Our target was 8-oxo-dGTP diphosphatase from Myroides, a type of enzyme that clears oxidized nucleotides before they enter DNA.

Target sequence: MLKVCCAIIEHQDKILVAQRSETMLLPLQWEFPGGKLEVGETVEECIVREIKEELVMDIAVVKPLTPVVHHYDTFSLELIPFVCSCKSVHFERKEHKNIVWSDKQRLMDFEWAAADIPIVQEYLKLCN

Starting minibinder, 64 residues: MSKEELERAFSEAYEKFKEKFRDQPQLIEQAYIFRRQFEEMIEKGEYDKAEKAIKQVKLYFDYR

Predicted starting complex, target first:
Amino acid sequence: MLKVCCAIIEHQDKILVAQRSETMLLPLQWEFPGGKLEVGETVEECIVREIKEELVMDIAVVKPLTPVVHHYDTFSLELIPFVCSCKSVHFERKEHKNIVWSDKQRLMDFEWAAADIPIVQEYLKLCN
Amino acid sequence: MSKEELERAFSEAYEKFKEKFRDQPQLIEQAYIFRRQFEEMIEKGEYDKAEKAIKQVKLYFDYR
């Protein structure tokens, strides 16, 4: 089971969403940014580290959402989401093709990676 | 893809992953499992299966 953390980063009612590059597997699909859990860290430490590495952004964890288990042919994924806050909207785009701040009403307009879809749906239910 | 092309593609992704995560035993152990499965497919001449498996292994190696 591959464990990956991801962040739903909120700032003033907008949500940061990231597009995978053309050269990645699942090309051009959208995702919440994050990365693989490593030995010696908590899942909360993982997401803070990953967002700093990928976006040069400081976030604070607000609350967890429900992990998603997704089955690929040769491995299974556990995607572990957190709602996060940030003080600054500034980021650096390093590996993603595009990164945008989206309105909540437009979140379902993105072409999400399959594992992220249940997370988007849960997040939107919480905002109602 | 030929046998040699498949072996090269797997090895490049595998060695890059091992170097990046060399201190993460659970990730390394899974990489060894993928290598053994790939090697079995090659040994059996199942090159179409091996090609599809490489995409899944690369997805694991580079997921997020």
């Amino acid at each position: 089971m591959l464990k990956v953390c991801c962040a739903i980063i909120e700032h003033q009612d907008k949500i940061l969403v990231a597009q995978r590059s053309e050269t990645m597997l699942l090309p051009l699909q959208w995702e919440f940014p994050g990365g693989k859990l490593e030995v010696g860290e908590t899942v909360e430490e993982c997401i803070v580290r990953e967002i700093k590495e990928e976006l040069v952004m400081d976030i604070a964890v607000v609350k967890p959402l429900t992990p998603v288990v997704h089955h690929y042919d040769t491995f299974s994924l556990e995607l572990i989401p957190f709602v996060c806050s940030c003080k600054s909207v500034h980021f650096e785009r390093k590996e993603h093709k595009n990164i945008v701040w989206s309105d909540k009403q437009r979140l379902m307009d993105f072409e999400w990676a399959a594992a992220d879809i249940p997370i988007v749906q849960e997040y939107l239910k919480l905002c109602n | 893809m030929s046998k040699e092309e498949l072996e090269r593609a797997f090895s490049e992704a595998y060695e890059k992953f091992k170097e990046k995560f060399r201190d993460q035993p659970q990730l390394i152990e899974q990489a060894y499992i993928f290598r053994r499965q790939f090697e079995e497919m090659i040994e059996k001449g199942e090159y179409d299966k091996a090609e599809k498996a490489i995409k899944q292994v690369k997805l694991y190696f580079d997921y997020r």

The target's site combined nonpolar residues such as L2, V4 and L25, charged ones such as E31, K36 and D116, and a loop from Y72 to F75. Every structure and binding change you will meet came from computation, and none was checked by experiment.

## Design 1

We began with F34S, in the binder's second helix, where phenylalanine rested against target T74. This replacement yielded a looser predicted binder than the start. No reliable bound pose emerged, perhaps because serine was too small to cover that loop.

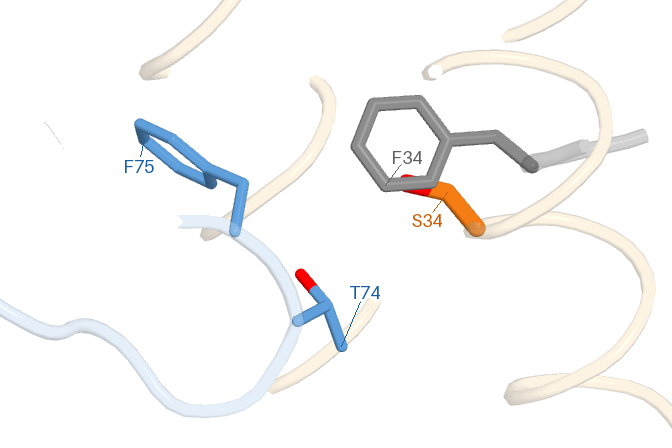
F34S near target T74 and F75, with the old side chain gray, the new one orange and target residues blue. In every panel, a dashed line is a polar contact in that particular model; only those that persist from model to model count as bonds in the text.

## Design 2

R64M changed the binder's last residue. The arginine lay against target V4, G34 and L79, formed salt bridges with E31 and D116, and hydrogen-bonded to the F32 backbone. Given R64M, the variant was expected to fall short of the start. Its placement was uncertain; methionine has reach, but presumably could not replace those polar interactions.

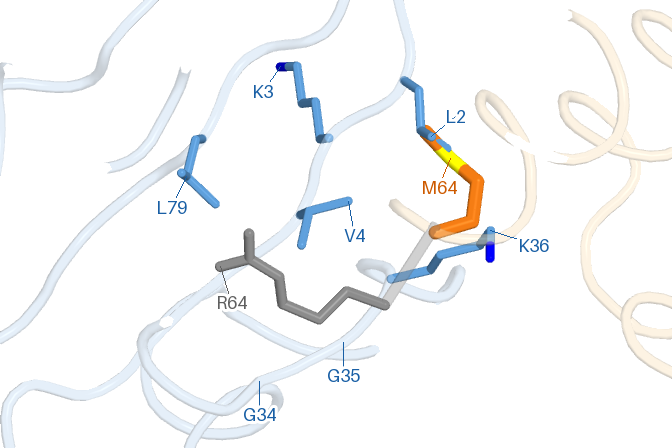
R64M laid onto the earlier pose, near target V4, G34 and L79.

## Design 3

D62N neutralized a third-helix aspartate that only grazed target R20 and K36. With it, the modelled binder held the target about as firmly. Asparagine grazed the same residues, suggesting that the charge mattered little. We kept the start.

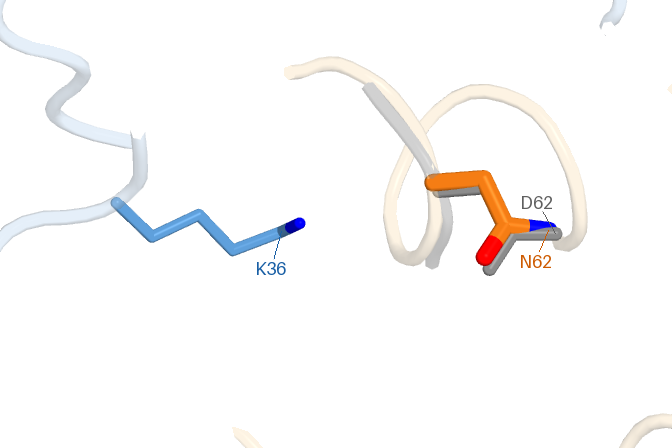
D62N beside target K36.

## Design 4

R64Y put a ring in place of the arginine that paired with target E31 and D116. Note the prediction here: greatly weakened affinity. There was no convincing pose, and the lost charge may have been compounded by awkward bulk.

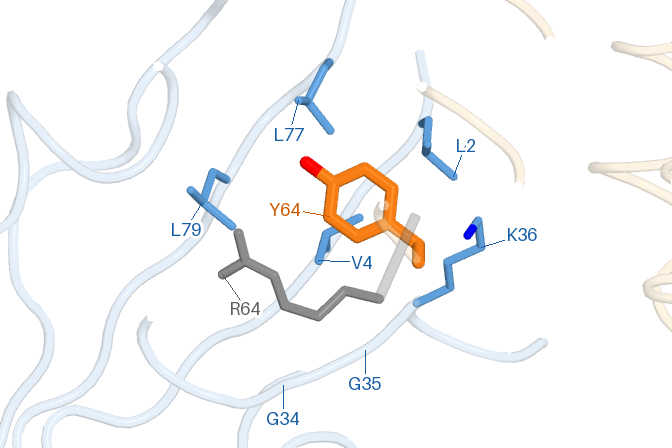
R64Y near target V4, G34, L77 and L79.

## Design 5

Next, F34S came with Y60V. Binder F34 touched target T74, while Y60, in the third helix, touched target L2 and F75. Honestly, the computed result looked like a step backward. Shrinking both aromatics probably cost packing, though no dependable structure showed how.

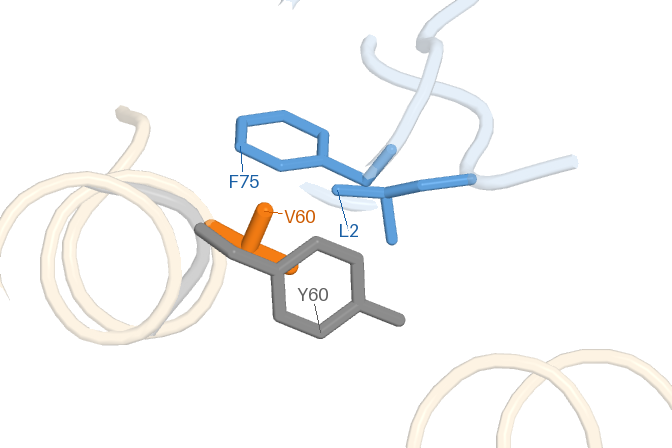
Y60V beside target L2 and F75.

## Design 6

Q56R replaced a third-helix glutamine lying against target D73 and T74. Predicted affinity for the target worsened. A positive charge might seem suited to the nearby aspartate, but the pose was unresolved, and arginine may have been too long for this spot.

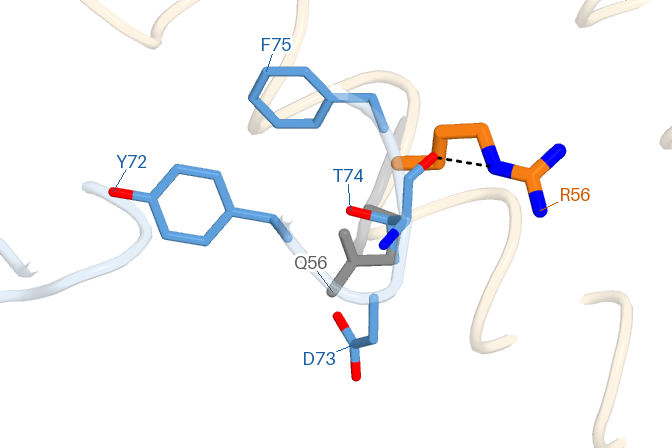
Q56R beside target Y72 through F75.

## Design 7

V57P and L59K both fell in the third helix. Binder V57 brushed target T74, while L59 nestled among target L25, L26, Y72 and F75. The pair yielded a far looser predicted binder, with no trustworthy pose. Proline could have disrupted the helix, and lysine could have brought charge into a greasy patch.

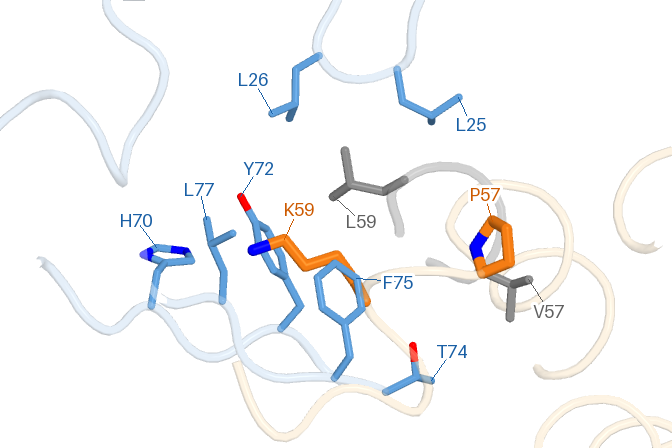
L59K and V57P laid onto the earlier pose, near target L25, L26, Y72 and F75.

## Design 8

Q56E made the glutamine beside target D73 and T74 an acid. Given Q56E, the variant was expected to surpass the start in binding, and it became the best design so far.

Glutamate extended its packing to target Y72 and F75, and hydrogen-bonded to the D73 and T74 backbones and the T74 side chain. Binder K52 also gained a salt bridge with target D73. A good hydrogen-bond acceptor apparently suited this loop enough to outweigh the neighboring negative charge.

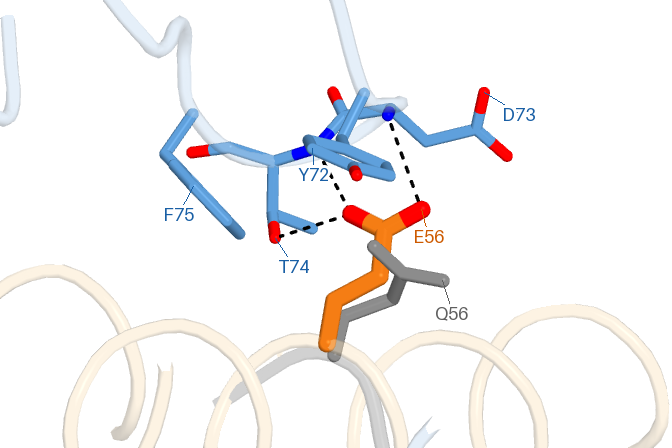
Q56E beside target Y72 through F75.

## Design 9

Onto that came D23N, L27Y, A53F and K58I. Binder D23, in a loop, and L27, in the second helix, had no lasting target contact. In the third helix, A53 skimmed target T74, and K58 skimmed target L25. With these replacements, the modelled binder held the target more firmly, and all were carried forward.

Y27 reached target L2, K36 and L37, hydrogen-bonding to the L37 backbone. F53 settled against target T74 and I58 against target L25, while N23 stayed uninvolved. The added packing plausibly outweighed binder F34 losing target F75 and binder K52 losing target D73, but no single replacement could take the credit.

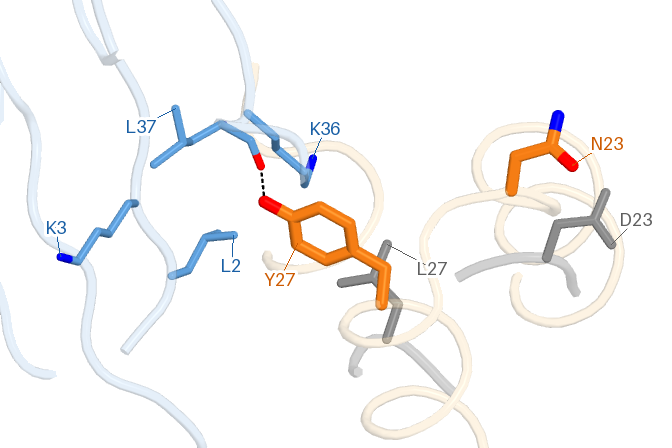
L27Y and D23N, with target L2, K36 and L37.

## Design 10

I58K and F61K placed lysines in the third helix, where I58 touched target L25 and the F61 backbone hydrogen-bonded to target K36. Note what happened to predicted affinity: it fell far below that of design 9. No pose was reliable. Lost nonpolar contact and added positive charge may both have contributed.

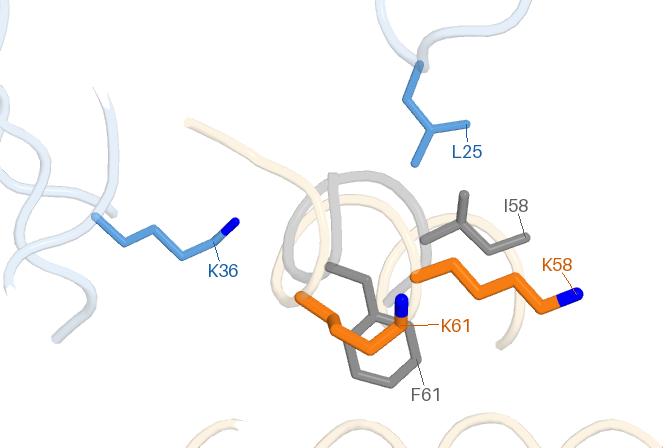
F61K and I58K, with target L25 and K36.

## Design 11

Here F61K was paired with F53A, changing the residue whose backbone bonded to target K36 and removing the ring against target T74. Frankly, this mutant looked like an improvement in the predictions, and it became the best design so far.

K61 kept the backbone bond, and A53 only grazed target T74. Binder F34 regained target F75 and binder K52 regained target D73, although other contacts slipped and binder K20 approached the like-charged target K36. The contacts did not clearly explain the gain, but K61 was evidently tolerated alongside A53 and I58.

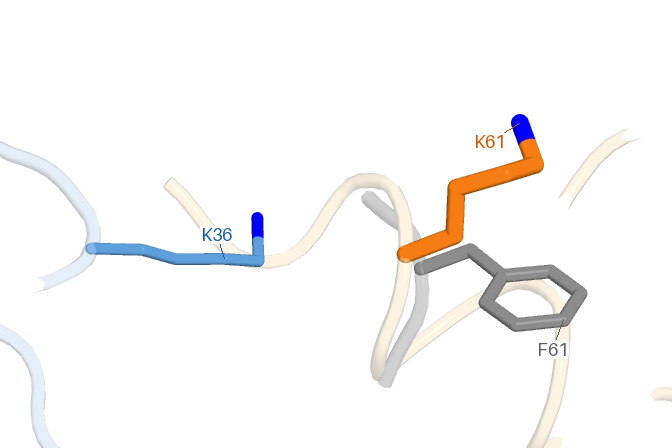
F61K beside target K36.

## Design 12

Q24G removed a binder loop side chain resting on target E38, and Y27F removed the hydroxyl from the tyrosine bonded to the target's L37 backbone. Computed affinity worsened relative to design 11. G24 made no steady contact, F27 touched target K36 but lacked the hydrogen bond, and binder Y63 lost target L2. Either replacement could have been responsible.

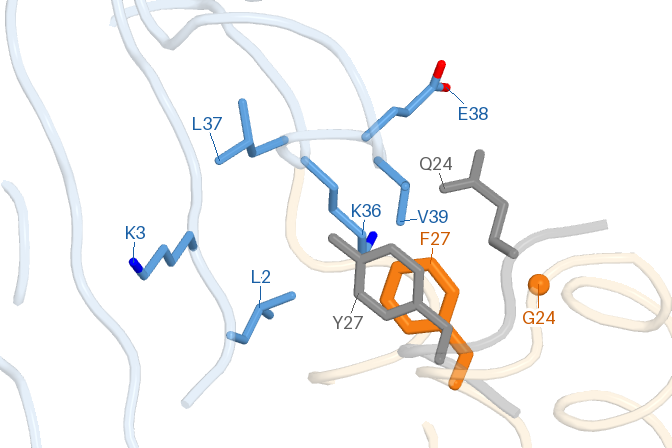
Y27F and Q24G, with target K36, L37 and E38.

## Design 13

Y60V now came alone, replacing the tyrosine that touched target L2 and F75 and bonded through its backbone to target K36. Applied to design 11, it yielded a far looser predicted binder.

Valine kept those contacts, and binder Q24 regained a bond to the target's V39 backbone. However, binder Y63 lost its hold on target L2 and Y72. The large ring probably supported the surrounding interface as well as its own patch.

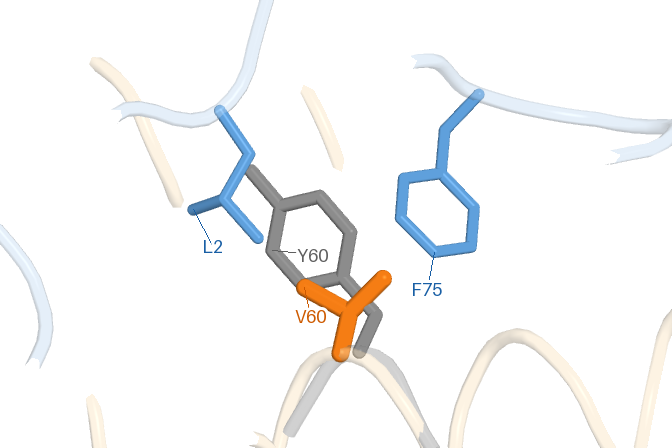
Y60V beside target L2 and F75.

## Design 14

This design combined Q37N, A53S, Y60M and R64F. Binder Q37, in the second helix, bonded to the backbone of target T74, a residue A53 grazed. Y60 covered target L2 and F75, and R64 paired with target E31 and D116. The variant was expected to fall far short of the best design so far, and it had no credible pose. Losing the arginine was a likely contributor, given its earlier replacements.

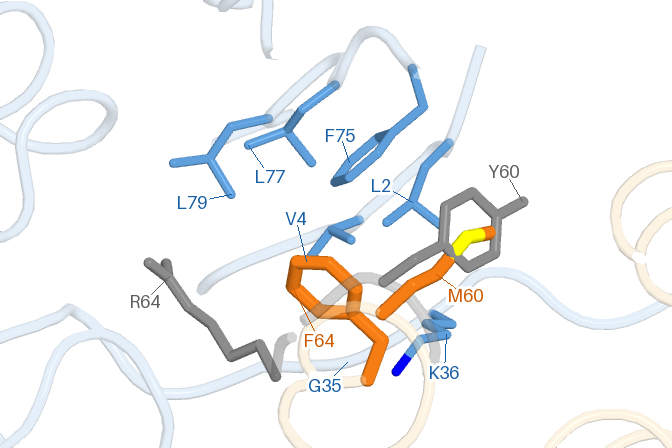
R64F and Y60M laid onto the earlier pose, near target L2, V4, F75 and L79.

## Design 15

Q24K, I58K, K61Y and D62N came together. The old residues respectively touched target E38, rested on L25, made a backbone bond to K36, and brushed R20 and K36. With these replacements, the modelled binder held the target less firmly than design 11.

K24 gained a salt bridge with target E38, while Y61 and N62 behaved like their predecessors. But K58 scarcely reached target L25, binder Y60 lost its bond to target K36, and binder Y63 lost target Y72. Those losses seemingly outweighed the new bridge.

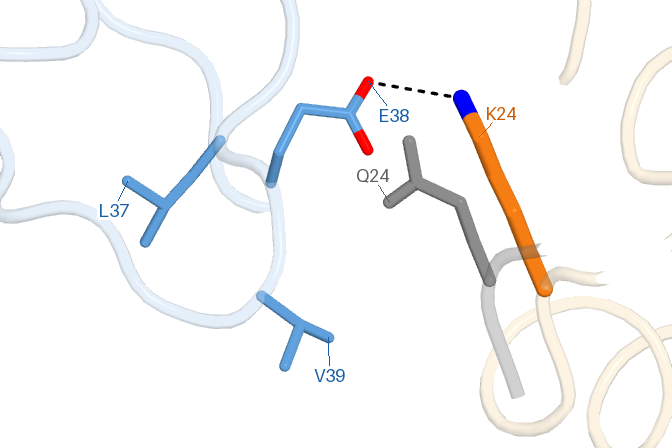
Q24K near target L37, E38 and V39.

## Design 16

Next were Y27A, F34R, E56R and D62H. Binder Y27 bonded to target L37, F34 covered target T74 and F75, E56 hydrogen-bonded to that same loop, and D62 grazed target R20 and K36. Note the predicted effect: much weaker affinity than design 11. With no reliable pose, we could only suspect that lost aromatics and lost hydrogen bonds added up.

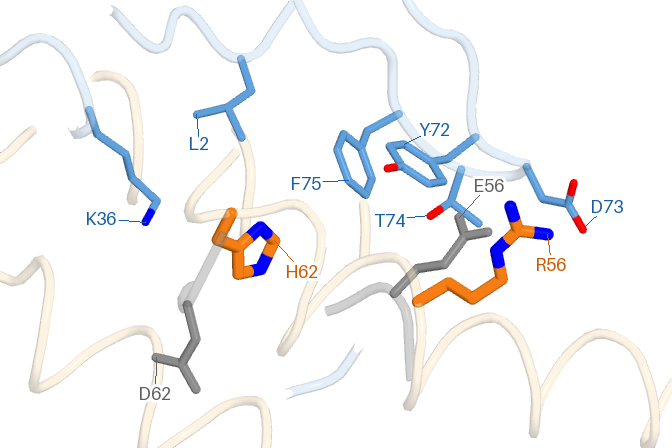
E56R and D62H laid onto the earlier pose, near target K36 and Y72 through F75.

## What the predictions favored

The best overall was design 11, carrying D23N, L27Y, Q56E, K58I and F61K. It was predicted to bind far better than the start, with a confidently modelled interface.

Final sequence: MSKEELERAFSEAYEKFKEKFRNQPQYIEQAYIFRRQFEEMIEKGEYDKAEKAIKEVILYKDYR

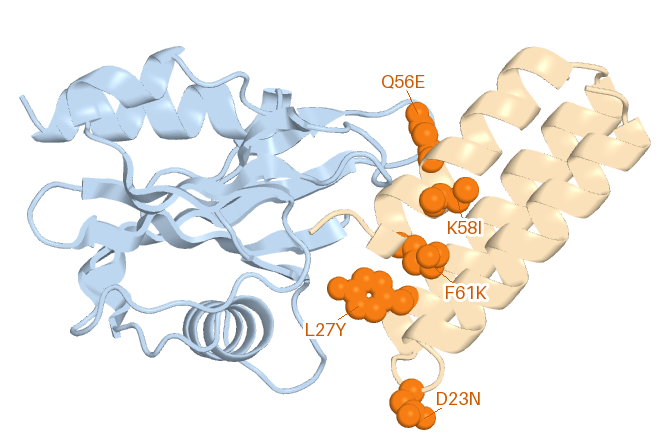
The final complex, with the target pale blue, the binder pale orange and side chains differing from the start as orange spheres.

So what did this target want? The predictions most clearly favored arginine at binder position 64 for target E31 and D116, glutamate at 56 for the target's D73 and T74, and a large aromatic at 60 over target L2 and F75. Phenylalanine at 34 also fared better than serine.

Combined replacements suggested nonpolar side chains at binder positions 58 and 59 near target L25, and tyrosine at 27 for the target's L37 backbone. Binder Y63 engaged target R20 and Y72 but was never varied, while position 61 made contact through its backbone.

The predictions argued against uncharged residues at binder position 64, arginine at 56 and small side chains at 34 or 60. Less certainly, they also disfavored lysine at 58 or 59 and proline within the third helix.